Student: How does a nanobody grip a helical surface where greasy side chains sit between acidic and basic ones? The target is a ferritin/DPS domain-containing protein from Acidobacteriota: MTAGELRDFVTAFYRDKLTVRNRHVAAARHVTDYNFNNTYQYVINRDDMHVRWLQDAIVDLGGTPEEQPVPDLTPAGNGDDAQRSVMTADRDAASKFVERWTPRMEALPNARHRSLLKVILGETLEQLRFFEQALAGRQDLLGRRPDSAGTPGVVLPTRWVE

The starting nanobody is: QVQLQESGGGLVQPGGSLRLSCAASGFTISRYIMSWVRQAPGEGREWVSSIMRDGSGTYYDDSVKGRFTIARDNVKNTLYLLMDSLKSDDTAVYYCTTAGLLTSDDDGGKVWGQGTQVTVSS

Structure prediction before any mutation:
């Protein structure tokens, strides 16, 4: 794979991840349940870290990472229905992202090139699980994490091991 | 003069631990995604680990994941590799480098250290 092909690959991955992150930001205003909103804040903090990592990598590859606007979401219904609507869309978006990118990442021949993307895909799978559990009626999705958990700069135990 | 200098290698028994250091002079590592790379006798260079500029992300080859820890101290201008549960397969010369996570190893402008020998034998 040429350096240009790798840059194009990482740029496409970044665009999709940024789209997912921006949907989470827009969706969070419609998530009024305290526990589910806390889950969204955790997810967004991890998304921001993923986006920062990808931007750094694109710059190292000689690219310029482009920004995207946060969308305006108009969820179906009101109250609990609106909350369920945005969470359903975010579950589906996480599933589509992982389905698209996992086989493409695994086809990259260099383990060093796969390592960043494996971490981001593993954490996106965790996000999918959070949304699935929330839609199934689970209330405390993070298991009462310490307040410092999920903050920028915190290295969590290796649960995304590949 | 721009330089990376590794230290902390040595002879250790299987299951042992070592802490490698890489001191930079003539430039600041804070501007680079830093990496450890190793080379065993008769083999090519093998990527070991990388760390983002601010330390927010760390990445490992599967053969060392869970046993090795990369860290950086941008104030001291130093990169580290903490190696635990060492195996004979870890025997190699270990280099630190500004060769980033996704860049080519042949990119001219990369800074490489002279290496430190790690030998794991019973």
């Amino acid at each position: 794979m040429t350096a240009g092909e790798l840059r194009d690959f990482v740029t496409a991955f970044y665009r999709d991840k940024l789209t997912v992150r921006n949907r989470h930001v827009a969706a969070a205003r419609h998530v009024t349940d305290y526990n589910f909103n806390n889950t969204y804040q955790y997810v967004i903090n991890r998304d921001d870290m993923h986006v920062r990592w990808l931007q750094d990598a694109i710059v190292d590859l000689g690219g310029t990472p482009e920004e995207q606007p946060v969308p305006d979401l108009t969820p179906a219904g009101n109250g609990d229905d609106a909350q369920r609507s945005v969470m359903t869309a975010d579950r589906d978006a996480a599933s589509k992202f992982v389905e698209r990118w996992t086989p493409r990442m695994e086809a990259l021949p260099n383990a060093r090139h796969r390592s960043l993307l494996k971490v981001i895909l593993g954490e996106t799978l965790e996000q999918l699980r959070f949304f699935e559990q929330a839609l199934a009626g689970r209330q405390d999705l993070l298991g009462r994490r310490p307040d410092s958990a999920g903050t920028p700069g915190v290295v969590l135990p290796t649960r995304w091991v590949e | 003069q721009v330089q990376l200098q590794e230290s902390g290698g040595g002879l250790v028994q299987p299951g042992g631990s070592l802490r490698l250091s890489c001191a930079a002079s003539g430039f600041t590592i804070s501007r680079y995604i830093m990496s450890w790379v190793r080379q065993a006798p008769g083999e090519g260079r093998e990527w070991v680990s990388s760390i983002m500029r601010d330390g927010s992300g760390t990445y490992y080859d599967d053969s060392v994941k869970g046993r090795f820890t990369i860290a950086r101290d941008n104030v001291k201008n130093t990169l580290y590799l903490l190696m635990d549960s060492l195996k004979s397969d870890d025997t190699a010369v270990y280099y630190c480098t500004t060769a980033g996570l996704l860049t080519s190893d042949d990119d001219g402008g990369k800074v490489w250290g002279q290496g430190t020998q790690v030998t794991v034998s019973s």

Tutor: It has to cover the greasy patch while giving nearby charges suitable partners. Every structure and binding effect here is computed, not measured. Numbering runs sequentially along each chain, not by an antibody scheme. Mutated residues are always the binder's, and the partners they touch are the target's.

Student: Binder R53 forms salt bridges with target D56 and D60, Y59 rests on S115, L116 and V119, and D105 pairs with R112. What about R to H at position 53, Y to W at 59 and D to N at 105?

Tutor: That variant is predicted to bind far more weakly, with no reliable placement. Removing charges from both sets of salt bridges may be responsible, but no mutation is isolated.

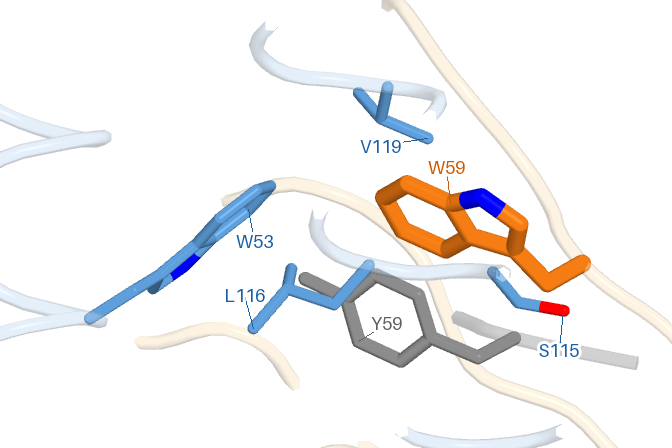
Y to W at position 59 near S115, L116 and V119, with the old side chain gray, the new orange and target residues blue. Dashes in these pictures mark polar contacts in a single prediction; the text counts only contacts that most of the models share.

Student: In CDR3, the backbones of G100 and L101 hydrogen-bond to R112, and L101 also leans on R112 and L116. Suppose we combine R to H at position 53, G to M at 100 and L to Q at 101?

Tutor: This scores far below the start. Its pose is uncertain, so lost charge and lost greasy contact are only plausible explanations.

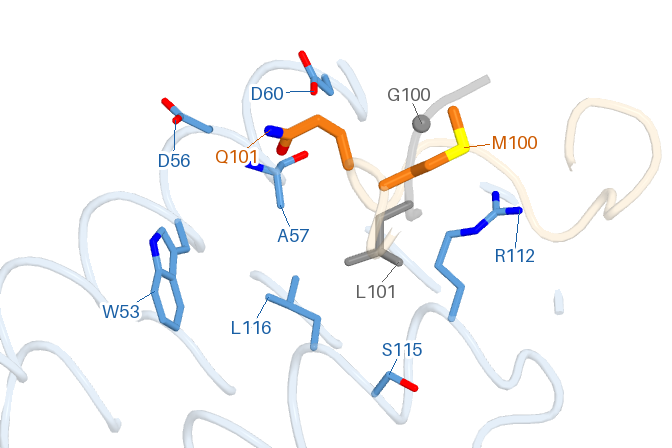
L to Q at position 101 and G to M at 100, near target D60, R112 and L116.

Student: And G to K at position 100 alone, where the backbone meets R112?

Tutor: Predicted binding diminishes sharply, and no dependable pose emerges. This version of the loop may not accommodate a long side chain.

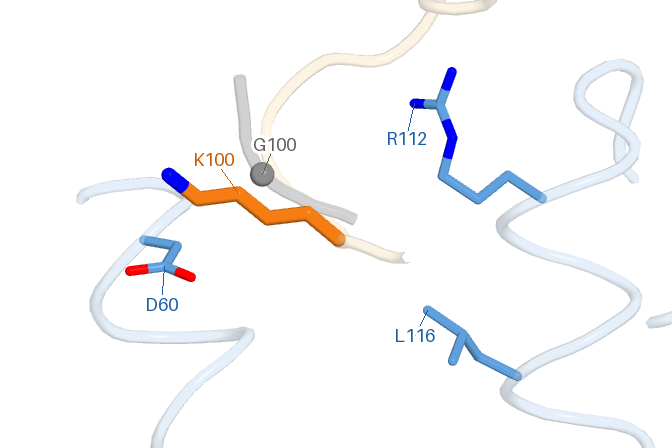
G to K at position 100, near target D60, R112 and L116.

Student: Also in CDR3, A99 has no steady partner, L102 sits against V10, A57, L61 and H113, and T103's backbone bonds to R112. What of A to S at position 99, L to F at 102 and T to S at 103?

Tutor: Together they are predicted to boost binding, giving the best design so far. F102 keeps leucine's partners and adds L6 and L116, while both serines merely graze R112. Binder M52 loses target L116, and binder D54 its salt bridge to target R52. The ring probably fills the hydrophobic patch better, though credit belongs to all three mutations.

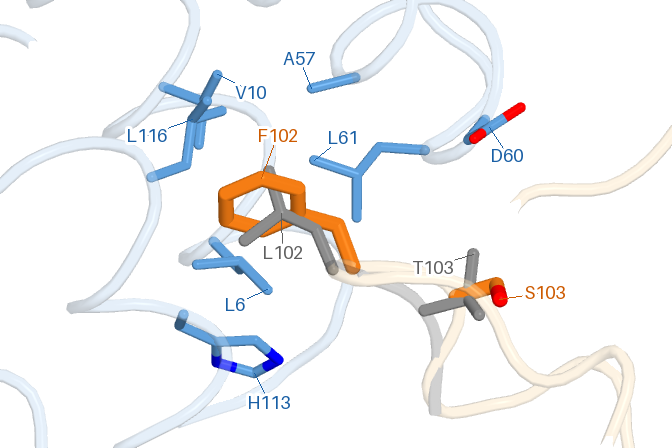
L to F at position 102 and T to S at 103, near target L6, V10, L61 and H113.

Student: On that new background, G100 still bonds to R112. What does G to K at position 100 do here?

Tutor: It is predicted to bind more tightly, and it is carried forward. K100 keeps the backbone bond and lies against acidic D60. The pose shifts: binder Y59 trades V119 for R112, binder Y60 gains a backbone hydrogen bond to S115, and L101 reaches target W53. The neighbouring mutations apparently let the loop accept lysine.

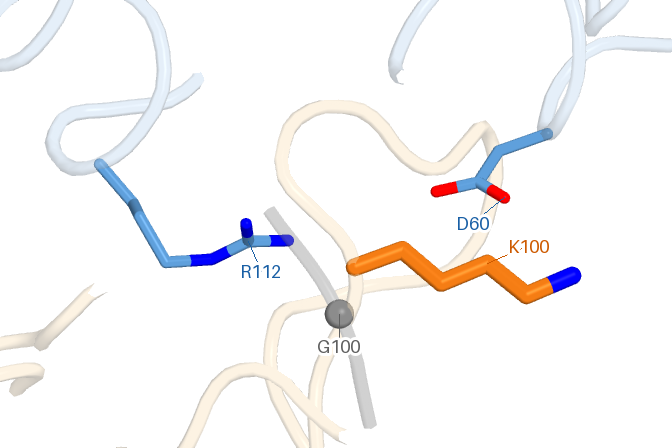
G to K at position 100, near target D60 and R112.

Student: R53 still pairs with D56 and D60, S104 touches T2 and A3, and D105 now lacks a steady partner. How about R to K at position 53, S to D at 104 and D to P at 105?

Tutor: That scores far below the best design so far. The binder shifts, none of the new residues holds a contact, and binder S103 loses its backbone bond to H113. Lysine may not reproduce arginine's pairing, or the CDR3 mutations may displace it.

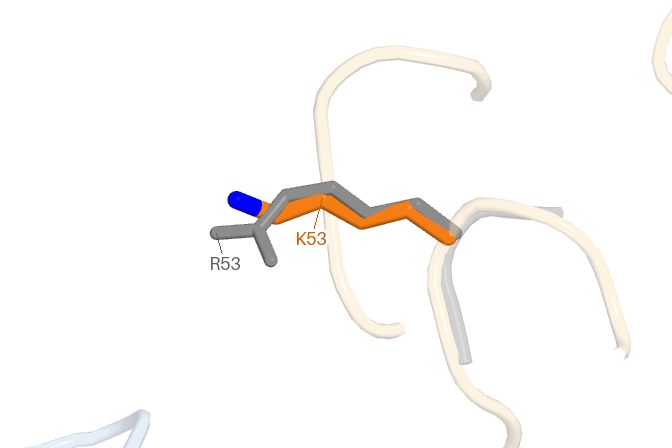
R to K at position 53, with the old binder overlaid on the new pose and no target residue close enough to draw.

Student: S35 grazes R112, M52 rests on W53, and T58 brushes V119 and V155. What follows from S to Y at position 35, M to W at 52 and T to A at 58?

Tutor: Much weaker predicted binding, without a trustworthy pose. Two added aromatic side chains could crowd the interface.

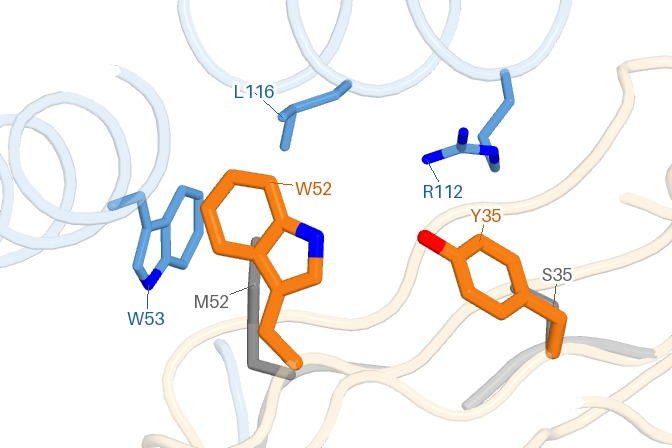
M to W at position 52 and S to Y at 35, overlaid on the earlier pose near target W53, R112 and L116.

Student: K100 lies against D60 and bonds to R112. What about K to E at position 100?

Tutor: It is predicted to diminish binding. E100 keeps both contacts but puts negative charge beside D60, which loses its salt bridge with binder R53. Repulsion is the likely cause, and lysine stays.

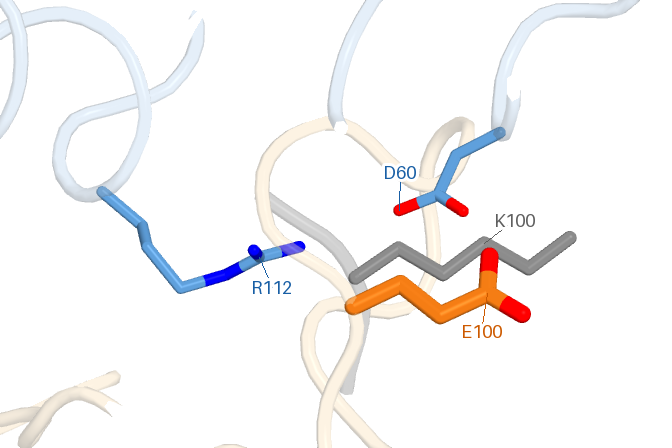
K to E at position 100, near target D60 and R112.

Student: G55 in CDR2 has no lasting contact. Does G to Q at position 55 matter?

Tutor: Predicted binding is essentially unchanged, and the mutation is not kept. Binder S56 gains packing against W53, but glutamine finds no partner, which may explain the indifference.

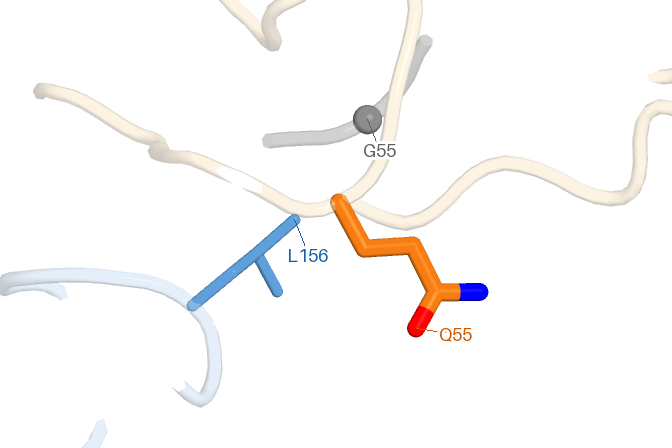
G to Q at position 55, near target L156.

Student: S99 now has no steady partner either. And S to P at position 99?

Tutor: It scores far below the best design so far and cannot be placed reliably. Contacts don't explain this; proline may distort the base of CDR3.

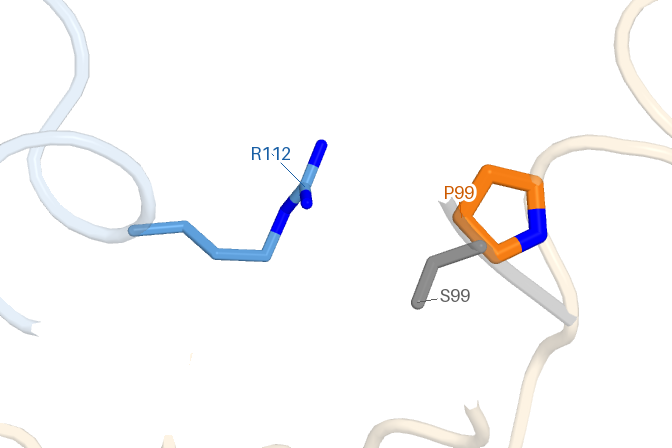
S to P at position 99, overlaid on the earlier pose near target R112.

Student: S50 skims R112, G55 is free, and F102 nestles among L6, V10, A57, L61, H113, L116 and now L117. What about S to E at position 50, G to V at 55 and F to W at 102?

Tutor: The variant is predicted to bind far more weakly, its pose unresolved. A partly buried glutamate or an oversized ring could be the trouble.

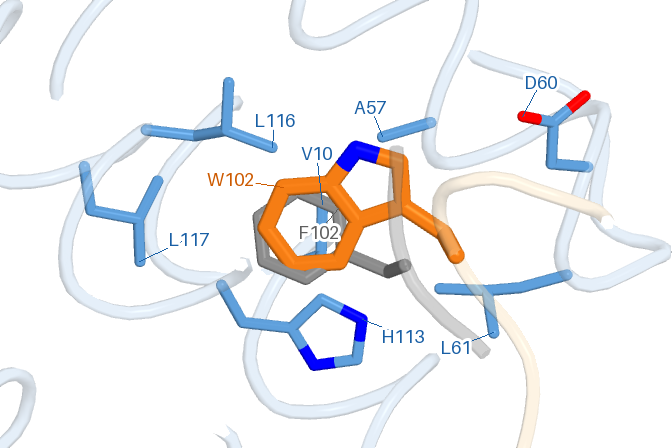
F to W at position 102, near target V10, L61 and L117.

Student: Y59 lies along R112, S115 and L116, F102 occupies the greasy patch, and S104 meets T2 and A3. Suppose Y to L at position 59, F to I at 102 and S to W at 104?

Tutor: Expected binding falls steeply, with no clear arrangement. Replacing two contacting rings with smaller side chains may leave gaps.

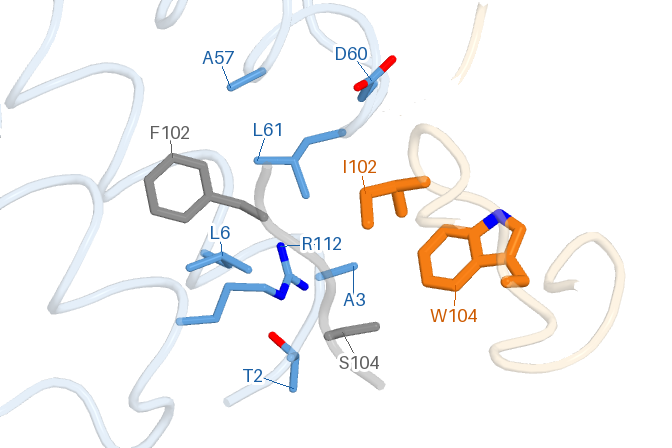
F to I at position 102 and S to W at 104, overlaid on the earlier pose near target T2, A3 and L61.

Student: L101 touches W53, A57 and L116 and bonds to R112, with Y59 and F102 as before. What of Y to V at position 59, L to I at 101 and F to W at 102?

Tutor: They are predicted to diminish binding greatly. In a shifted pose, V59 loses R112, I101 leaves leucine's greasy partners for R112 and H113, and W102 loses L6. Binder K100's backbone bond also goes. Shape seems to matter beyond hydrophobicity.

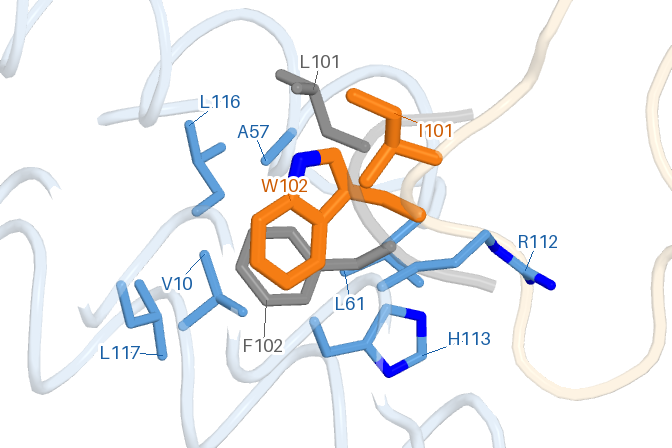
F to W at position 102 and L to I at 101, near target V10, R112 and H113.

Student: S35 and S50 brush R112, which Y59 also touches. How do S to L at position 35, S to V at 50 and Y to Q at 59 fare?

Tutor: They score far below the best design so far, with no credible pose. Greasier neighbours may suit charged R112 poorly, and glutamine lacks tyrosine's broad face.

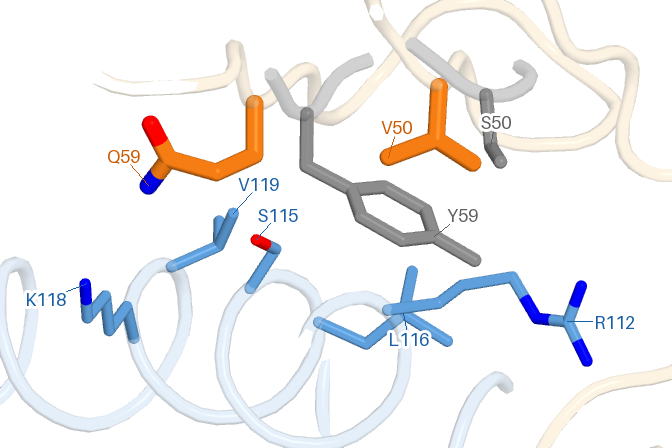
Y to Q at position 59 and S to V at 50, near target R112, S115 and L116.

Student: S104 contacts T2 and A3, while D105 and D106 hold nothing steadily. What about S to P at position 104, D to S at 105 and D to G at 106?

Tutor: Modelled binding is much weaker and the placement doubtful. Proline and glycine may change the loop's preferred shape.

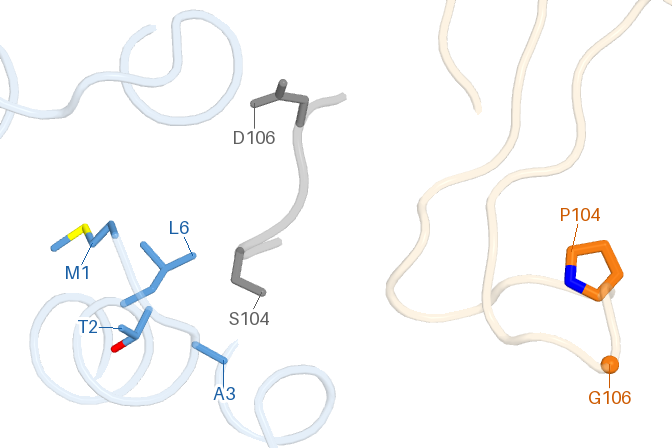
S to P at position 104 and D to G at 106, overlaid on the earlier pose near target T2 and A3.

Student: And F to L at position 102 in the greasy patch, S to D at 104 beside T2 and A3, and D to S at unpartnered 105?

Tutor: This is predicted to bind far more weakly, without a settled pose. Leucine probably covers less of the patch, though the other mutations may contribute.

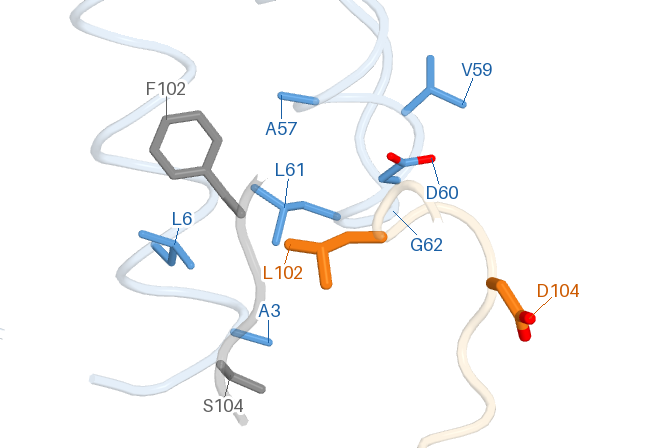
F to L at position 102 and S to D at 104, overlaid on the earlier pose near target A3, L6 and L61.

Student: R53 holds D56 and D60, F102 the patch, and S103's backbone H113. What about R to K at position 53, F to Y at 102 and S to D at 103?

Tutor: It scores far below the best design so far, and its contacts are uncertain. Burying a hydroxyl or disturbing the salt bridges could be costly.

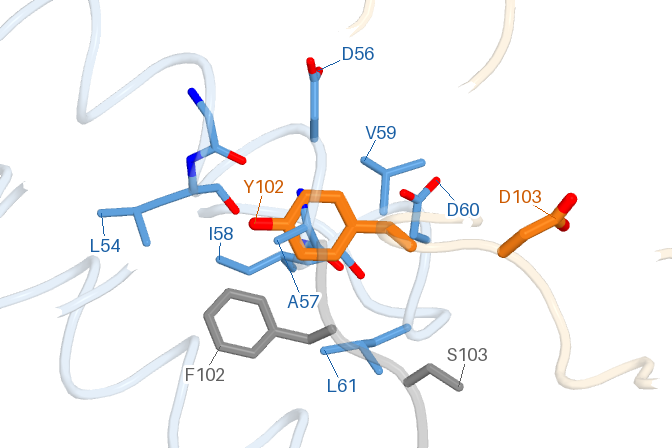
F to Y at position 102 and S to D at 103, overlaid on the earlier pose near target A57, D60 and L61.

Student: Which design is best overall?

Tutor: The one carrying S99, K100, F102 and S103, predicted to bind far more tightly than the start, with moderate confidence in its interface: QVQLQESGGGLVQPGGSLRLSCAASGFTISRYIMSWVRQAPGEGREWVSSIMRDGSGTYYDDSVKGRFTIARDNVKNTLYLLMDSLKSDDTAVYYCTTSKLFSSDDDGGKVWGQGTQVTVSS

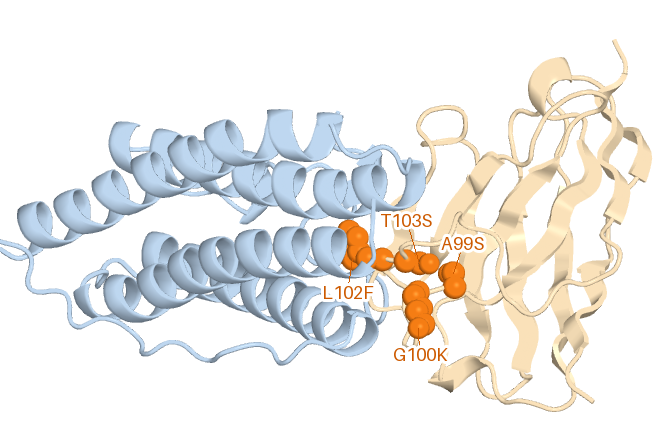
The final complex, with the target pale blue, the binder pale orange and mutated side chains as orange spheres.

Student: So what does this target want?

Tutor: The predictions favor leucine at binder position 101 and phenylalanine at 102 on the hydrophobic patch, although neither is varied alone. They favor arginine at 53 facing target D56 and D60, and lysine at 100, but only alongside the other CDR3 mutations. Binder W47, M52 and Y59 add broad packing surfaces, CDR3's backbone bonds to target R112 and H113, and binder D62 and D107 pair with target K118 and R112, respectively. The predictions disfavor negative charge at 100 and proline at 99. Less certainly, since those mutations come in groups, they disfavor extra bulk at 35, 50 and 52, losing the ring at 59, and reworking 104 to 106.